The target is a bacterial acyltransferase: MSRNALLSIGDHTEIGNHSTISAHNIVIIGKGVLTGPHVFIADHNHEYRNPDVYIYKQGCRAGKDDRVLIDDGTWLGTNVVVVGNVHIGKQCVIGANSVVTKDIPDYCVAAGSPAKVLKRYNFESKEWERFR

The starting binder is a nanobody, numbered sequentially along its chain: EVQLVESGGGLVQPGGSLRLSCAASGFYFDGSFMSWVRQAPGKGLEWVATISPWFDMKDYVDSVKGRFTISRDNAKKSLYLQMNSLRAEDTAVYYCAKSPLPLREFDSRGQGTLVTVSS

A model of the two together, with the target as the first chain:
Amino acid sequence: MSRNALLSIGDHTEIGNHSTISAHNIVIIGKGVLTGPHVFIADHNHEYRNPDVYIYKQGCRAGKDDRVLIDDGTWLGTNVVVVGNVHIGKQCVIGANSVVTKDIPDYCVAAGSPAKVLKRYNFESKEWERFR
Amino acid sequence: EVQLVESGGGLVQPGGSLRLSCAASGFYFDGSFMSWVRQAPGKGLEWVATISPWFDMKDYVDSVKGRFTISRDNAKKSLYLQMNSLRAEDTAVYYCAKSPLPLREFDSRGQGTLVTVSS
Repeated sequence: MSRNALLSIGDHTEIGNHSTISAHNIVIIGKGVLTGPHVFIADHNHEYRNPDVYIYKQGCRAGKDDRVLIDDGTWLGTNVVVVGNVHIGKQCVIGANSVVTKDIPDYCVAAGSPAKVLKRYNFESKEWERFR
Repeated sequence: EVQLVESGGGLVQPGGSLRLSCAASGFYFDGSFMSWVRQAPGKGLEWVATISPWFDMKDYVDSVKGRFTISRDNAKKSLYLQMNSLRAEDTAVYYCAKSPLPLREFDSRGQGTLVTVSS
């Protein structure tokens, strides 16, 4: 029982070479998004929780409402992975080689595996400041 | 206050090279996204390149990819643009800009340096 997946990529968005975007439900990438090469974006994952079955035989793990949203102007570095039910806000910077599995608020810098918010833009100081 | 001073422009033949420099002061350069933008005669501003302060991330407008290289030296508070294989359509005033948000827009820029590519 399958459903039609939606993949939408907004105007002026540039996806780096050798990248993979795999939509099971919905993947929406906004306008002016920039990615480096070798990024991987999927709104699902392999099921793995049954130790008595090889993983490739366990199918996809995606909820009916799972989706990836990457909002306008966000910059993903080289080799970034975005997997699962994730919303990355607008004008974010995701450091190279990061794995994003949780939402990232607007105007944030995040990095790591799993990615953590490191900085947020302060509109009064006009600087990217440590988040915590 | 933000001060950005560009230099290194001049007249060069097609296929030639130039290196632009920008001296920055009055703000936290090391944590800022920095850009080069240009304005050809009679045209509006065109974004050329941006360099991040972290993660070694750089991006360029398609027309200059493979020919221009943006770089920075945080110790000298300086931004650079190495321009190789120059073409007549690269003729413009080039501006150094601080790029707070959106990353390809600018709230501060210098006076510019003229690059003329002509036989």

All structures and outcomes here are computed rather than measured, with each effect judged by how a structure prediction rates the interface.

What happens when the binder's proline 102, in CDR3, is changed to glutamine?

Predicted affinity decreases, so the starting design remains the reference, the best design so far and the one each change is made on. Pro102 rests against the target's Gln91, whereas the glutamine design cannot be placed on the target with confidence. Proline's ring restricts the backbone and may help shape this loop.

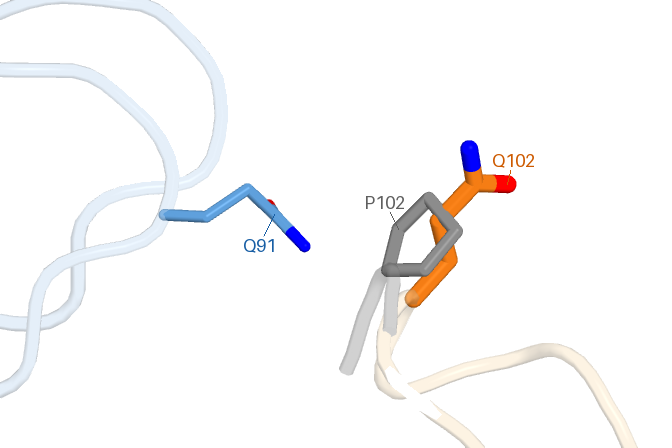
Proline 102 to glutamine, with the old side chain in gray, the new one in orange and the target's Gln91 in blue. Dashes in these pictures mark polar contacts in a single prediction; some don't hold up in repeat predictions, and the text doesn't count them.

How does changing methionine 57 to histidine in CDR2 affect the binder?

This design is a poorer predicted binder than the reference. Met57 lies against the target's Trp75, Gly77 and Val93, and no reliable binding arrangement emerges with histidine. A flexible, nonpolar chain probably fits this patch more easily than a rigid, polar ring.

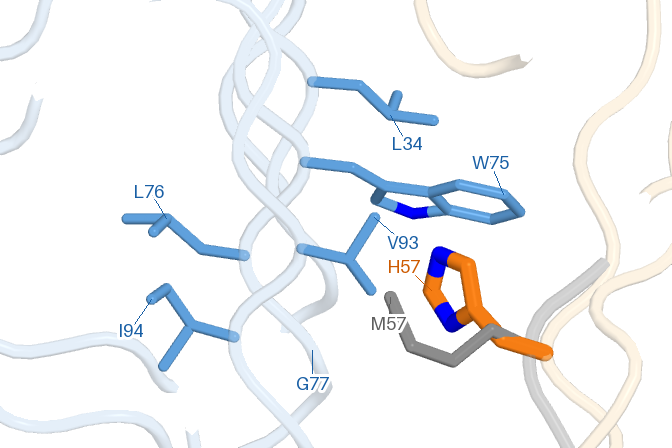
Methionine 57 to histidine, overlaid on the reference pose near target residues including Trp75, Gly77 and Val93.

What follows from changing leucine 101 to phenylalanine in the binder's CDR3?

Predicted affinity is far higher, and this design becomes the reference. Leu101 touches the target's Tyr107 and Tyr121; Phe101 keeps both and also reaches Gln91, Phe123 and Trp128. The larger, flat ring appears to fill an aromatic pocket that leucine only partly occupies. Nearby, the binder's Pro102 gains contact with the target's Trp75, and its Leu103 with the target's Gly32.

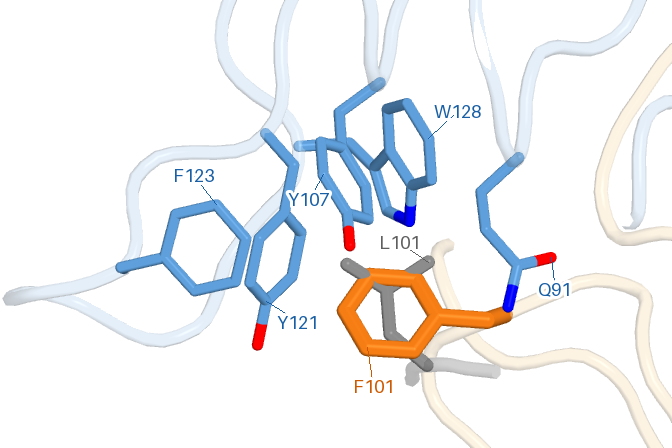
Leucine 101 to phenylalanine among the target's Gln91, Tyr107, Tyr121, Phe123 and Trp128.

With Phe101 in place, what does changing leucine 103 to tyrosine in the same loop do?

The modelled interaction gets much weaker, and leucine stays. Leu103 sits against the target's Gly32 and Gly73, while the tyrosine design has no dependable placement. Glycines let a side chain come close to the backbone, so there may be too little room here for a long, rigid ring with a polar tip.

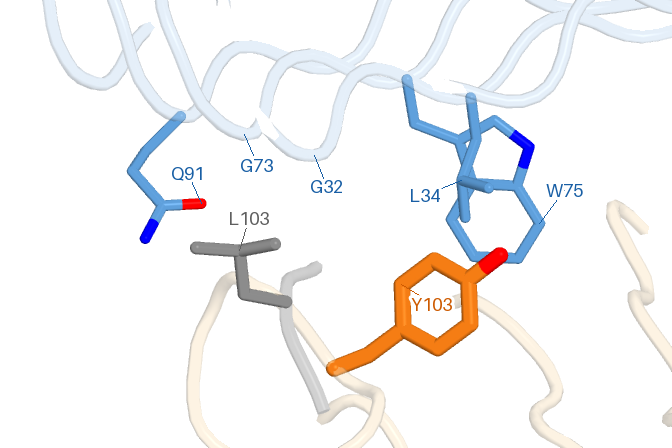
Leucine 103 to tyrosine, overlaid on the reference pose beside the target's Gly32, Leu34, Gly73, Trp75 and Gln91.

What if the binder's phenylalanine 101 is changed to glycine?

Predicted affinity decreases sharply. Glycine has no side chain to offer the target's Gln91, Tyr107, Tyr121, Phe123 and Trp128, and the binder's position becomes uncertain. The change probably empties the pocket and loosens CDR3 as well.

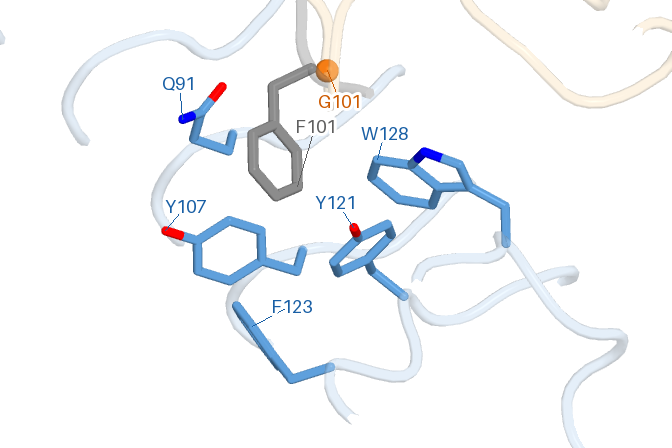
Phenylalanine 101 to glycine, with the target's Gln91, Tyr107, Tyr121, Phe123 and Trp128.

In CDR1, how does a change of phenylalanine 33 to serine fare?

The result is a much poorer predicted binder. In the reference, Phe33 presses on the target's Trp75 and Val93; with serine, the prediction finds no convincing complex. A small, polar side chain is presumably unable to cover these hydrophobic residues.

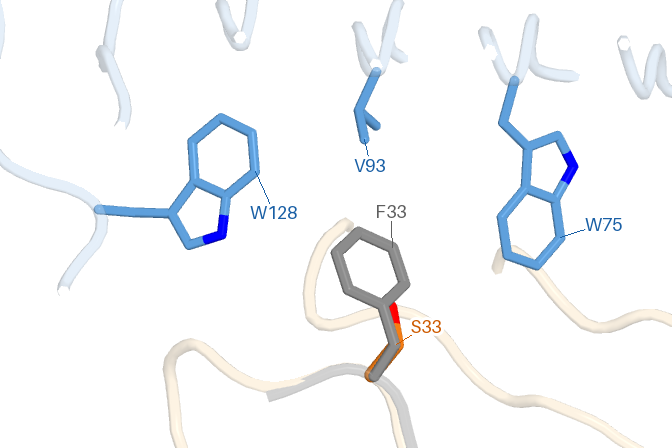
Phenylalanine 33 to serine, overlaid on the reference pose by the target's Trp75, Val93 and Trp128.

What is the effect of changing tryptophan 54 to valine in CDR2?

Predicted affinity is far lower than for the reference. The binder's Trp54 spans the target's Val109, Lys119 and Trp128, and the valine design cannot be positioned reliably. Since valine is also hydrophobic, the breadth and reach of the tryptophan ring seem to matter.

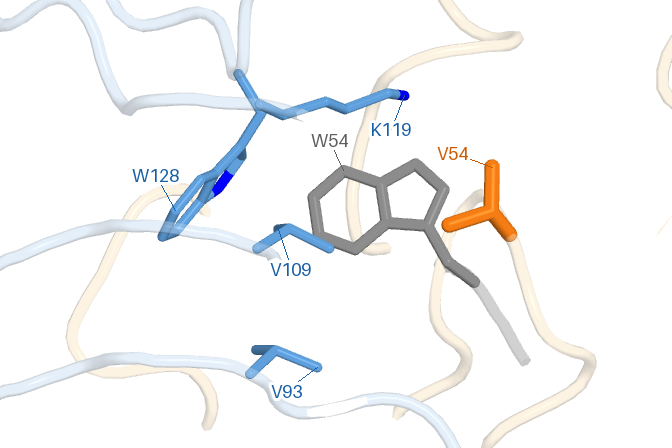
Tryptophan 54 to valine near the target's Val93, Val109, Lys119 and Trp128.

Next door in CDR2, what comes of changing phenylalanine 55 to tyrosine?

The modelled interaction becomes far weaker. Phe55 nestles against the target's Val93, Gly95, Val109 and Ala111, but the tyrosine design yields no trustworthy contacts to compare. Tyrosine adds only a hydroxyl, which suggests that this nonpolar site has no space or hydrogen-bond partner for it.

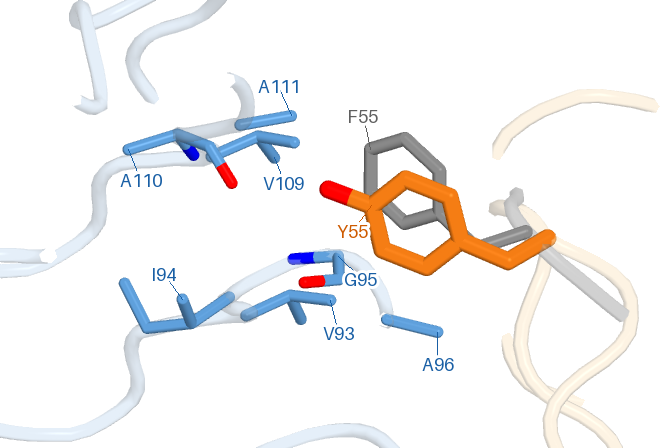
Phenylalanine 55 to tyrosine, overlaid on the reference pose among target residues including Val93, Gly95, Val109 and Ala111.

How does the binder respond to a change of glycine 31 to aspartate in CDR1?

Predicted affinity increases, making this design, with Asp31 and Phe101, the new reference. Gly31 only grazes the target's Trp128, whereas Asp31 packs against it and forms a salt bridge with the target's Lys119. Pairing a negative side chain with that positive charge is a likely source of the gain. The binder's Trp54 and Asp59 also pick up contacts with the target's Val93 and Trp75, respectively.

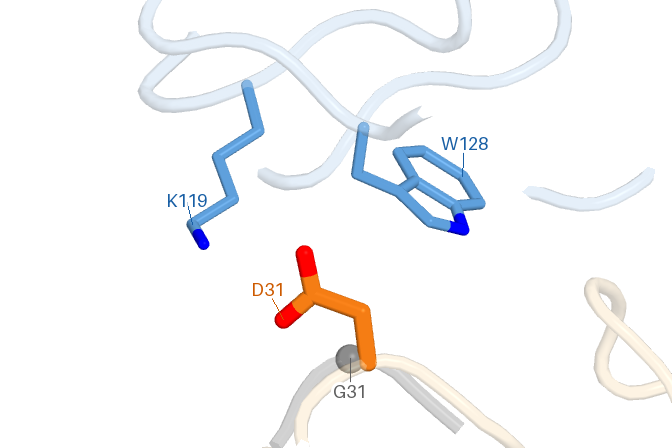
Glycine 31 to aspartate beside the target's Lys119 and Trp128.

What happens when proline 100 in CDR3 is changed to serine?

This is a much poorer predicted binder than the new reference. Pro100 leans on the target's Tyr121 and makes a backbone hydrogen bond to Trp128, while Ser100 holds no consistent contact. Elsewhere, the binder's Asp31 loses its packing against Trp128, and its Thr50 and Ser52 lose the target's Trp75, although its Phe33 gains Trp128 and its Leu103 gains Trp75. Such scattered shifts suggest that the proline helps seat the whole binder.

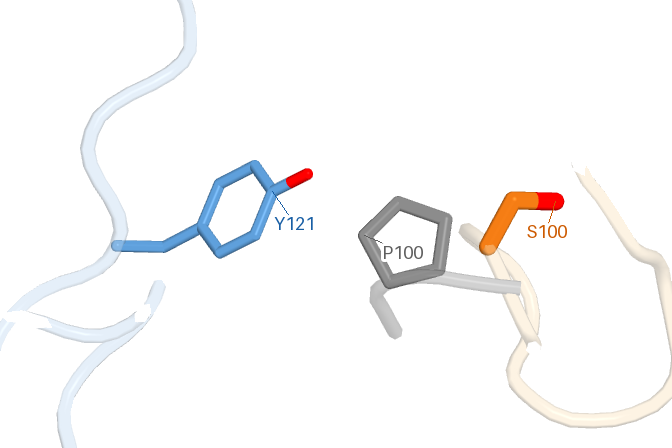
Proline 100 to serine next to the target's Tyr121.

What does changing the binder's phenylalanine 101 to tyrosine do?

Predicted affinity is lower, so Phe101 is kept. Tyr101 still meets the target's Gln91, Tyr107 and Tyr121 but no longer reaches Phe123 or Trp128. The hydroxyl may stop the ring from settling fully into the aromatic pocket.

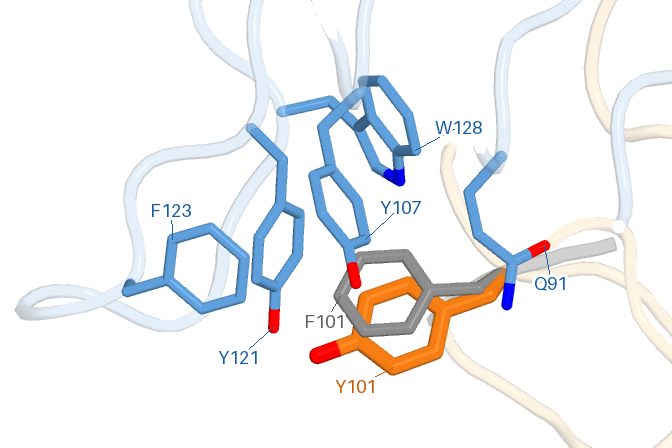
Phenylalanine 101 to tyrosine among the target's Gln91, Tyr107, Tyr121, Phe123 and Trp128.

How does a change of proline 102 to threonine in CDR3 compare with the reference?

The modelled interaction gets much weaker. Pro102 packs against the target's Trp75 and Gln91. Thr102 keeps the Trp75 contact and forms hydrogen bonds with Gln91 and the backbone of the target's Gly73, but the binder's Leu103 loses its backbone hydrogen bond to Gln91. As with glutamine here, a polar side chain seems unable to make up for the loop shape that proline supports.

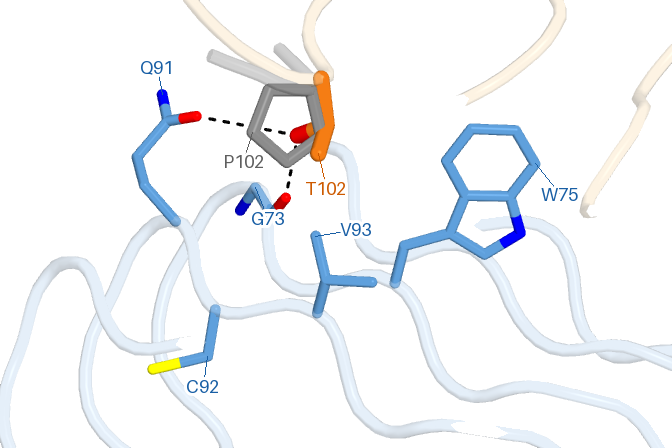
Proline 102 to threonine, with the target's Gly73, Trp75, Gln91, Cys92 and Val93.

What if phenylalanine 55 in CDR2 is changed to aspartate?

Predicted affinity decreases greatly. The ring that covers the target's Val93, Gly95, Val109 and Ala111 is gone, and the prediction settles on no clear arrangement. Burying a charge among nonpolar residues is costly, and together with the tyrosine result this points to a site that tolerates polar groups poorly.

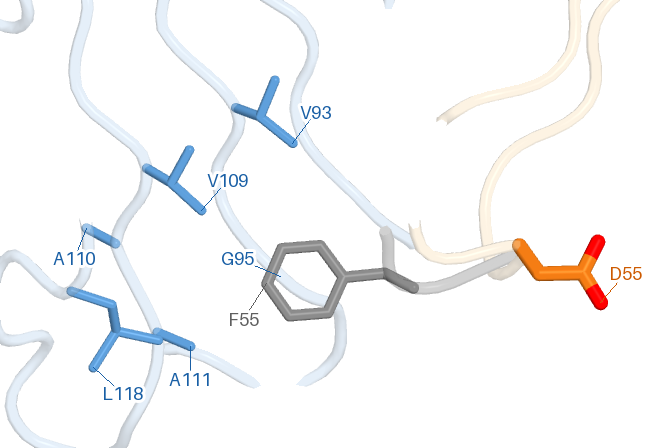
Phenylalanine 55 to aspartate, overlaid on the reference pose near target residues including Val93, Gly95, Val109 and Ala111.

With Asp31 now in the binder, what is the effect of changing tryptophan 54 to valine?

Once again the design is a far poorer predicted binder. Trp54 lies against the target's Val93, Val109, Lys119 and Trp128; Val54 merely brushes the first three and misses Trp128. Valine appears too short to bridge this surface, with or without Asp31.

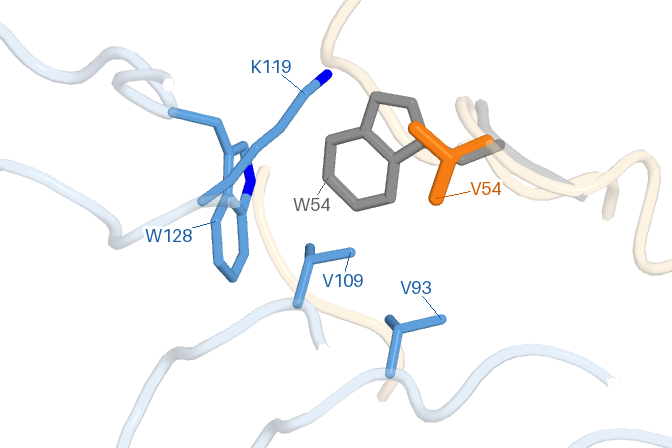
Tryptophan 54 to valine, with the target's Val93, Val109, Lys119 and Trp128.

What follows from changing proline 100 to isoleucine in CDR3?

Predicted affinity is much lower. Ile100 makes no stable contact in place of proline's packing on the target's Tyr121 and backbone hydrogen bond to Trp128. The binder's Asp31, Thr50 and Trp54 lose their packing on the target's Trp128, Trp75 and Val93, respectively, while its Phe33 and Leu103 gain the same contacts as in the Ser100 design. Polar and hydrophobic replacements both fare badly, so proline's geometry is probably what counts.

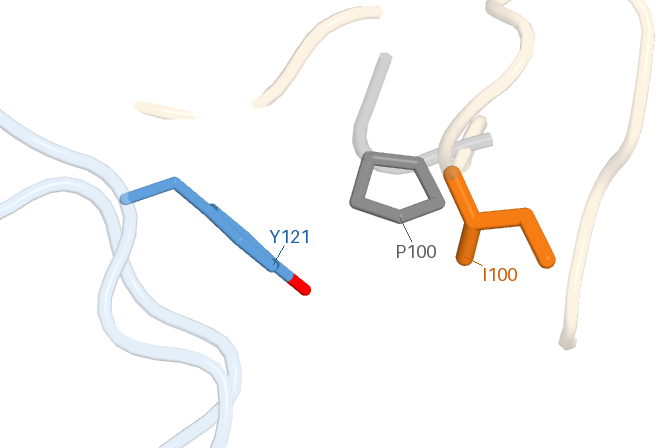
Proline 100 to isoleucine next to the target's Tyr121.

The best design overall carries two changes, leucine 101 to phenylalanine and glycine 31 to aspartate: EVQLVESGGGLVQPGGSLRLSCAASGFYFDDSFMSWVRQAPGKGLEWVATISPWFDMKDYVDSVKGRFTISRDNAKKSLYLQMNSLRAEDTAVYYCAKSPFPLREFDSRGQGTLVTVSS

It is a far better predicted binder than the starting design, and its interface is modelled with moderate confidence.

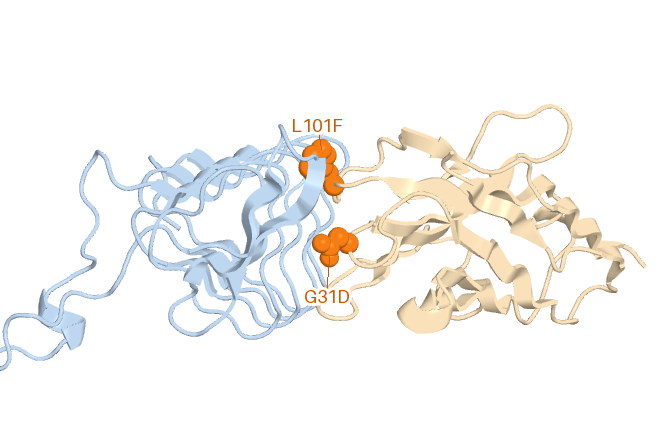
The whole final complex, with the target in pale blue, the binder in pale orange and the changed side chains, Asp31 and Phe101, as orange spheres.

The predictions favor a binder that covers this target's hydrophobic surface with well-fitted aromatic rings. These are Phe101 in the pocket formed by the target's Tyr107, Tyr121, Phe123 and Trp128, Phe33 on its Trp75 and Val93, and Trp54 and Phe55 around its Val93 and Val109. The binder's Met57 and Leu103 add more pliable nonpolar packing, and Pro100 and Pro102 appear to hold CDR3 in shape. A negative charge is favored at binder position 31, opposite the target's Lys119. The binder's Arg104 also pairs with the target's Glu14, which lies close to the like-charged binder Asp59, though no design tests either position.

The predictions disfavor shrinking the binder's aromatic side chains, adding a hydroxyl at 55 or 101, placing a negative charge at 55, putting histidine at 57 or tyrosine at 103, and replacing either CDR3 proline, even when the replacement brings new hydrogen bonds.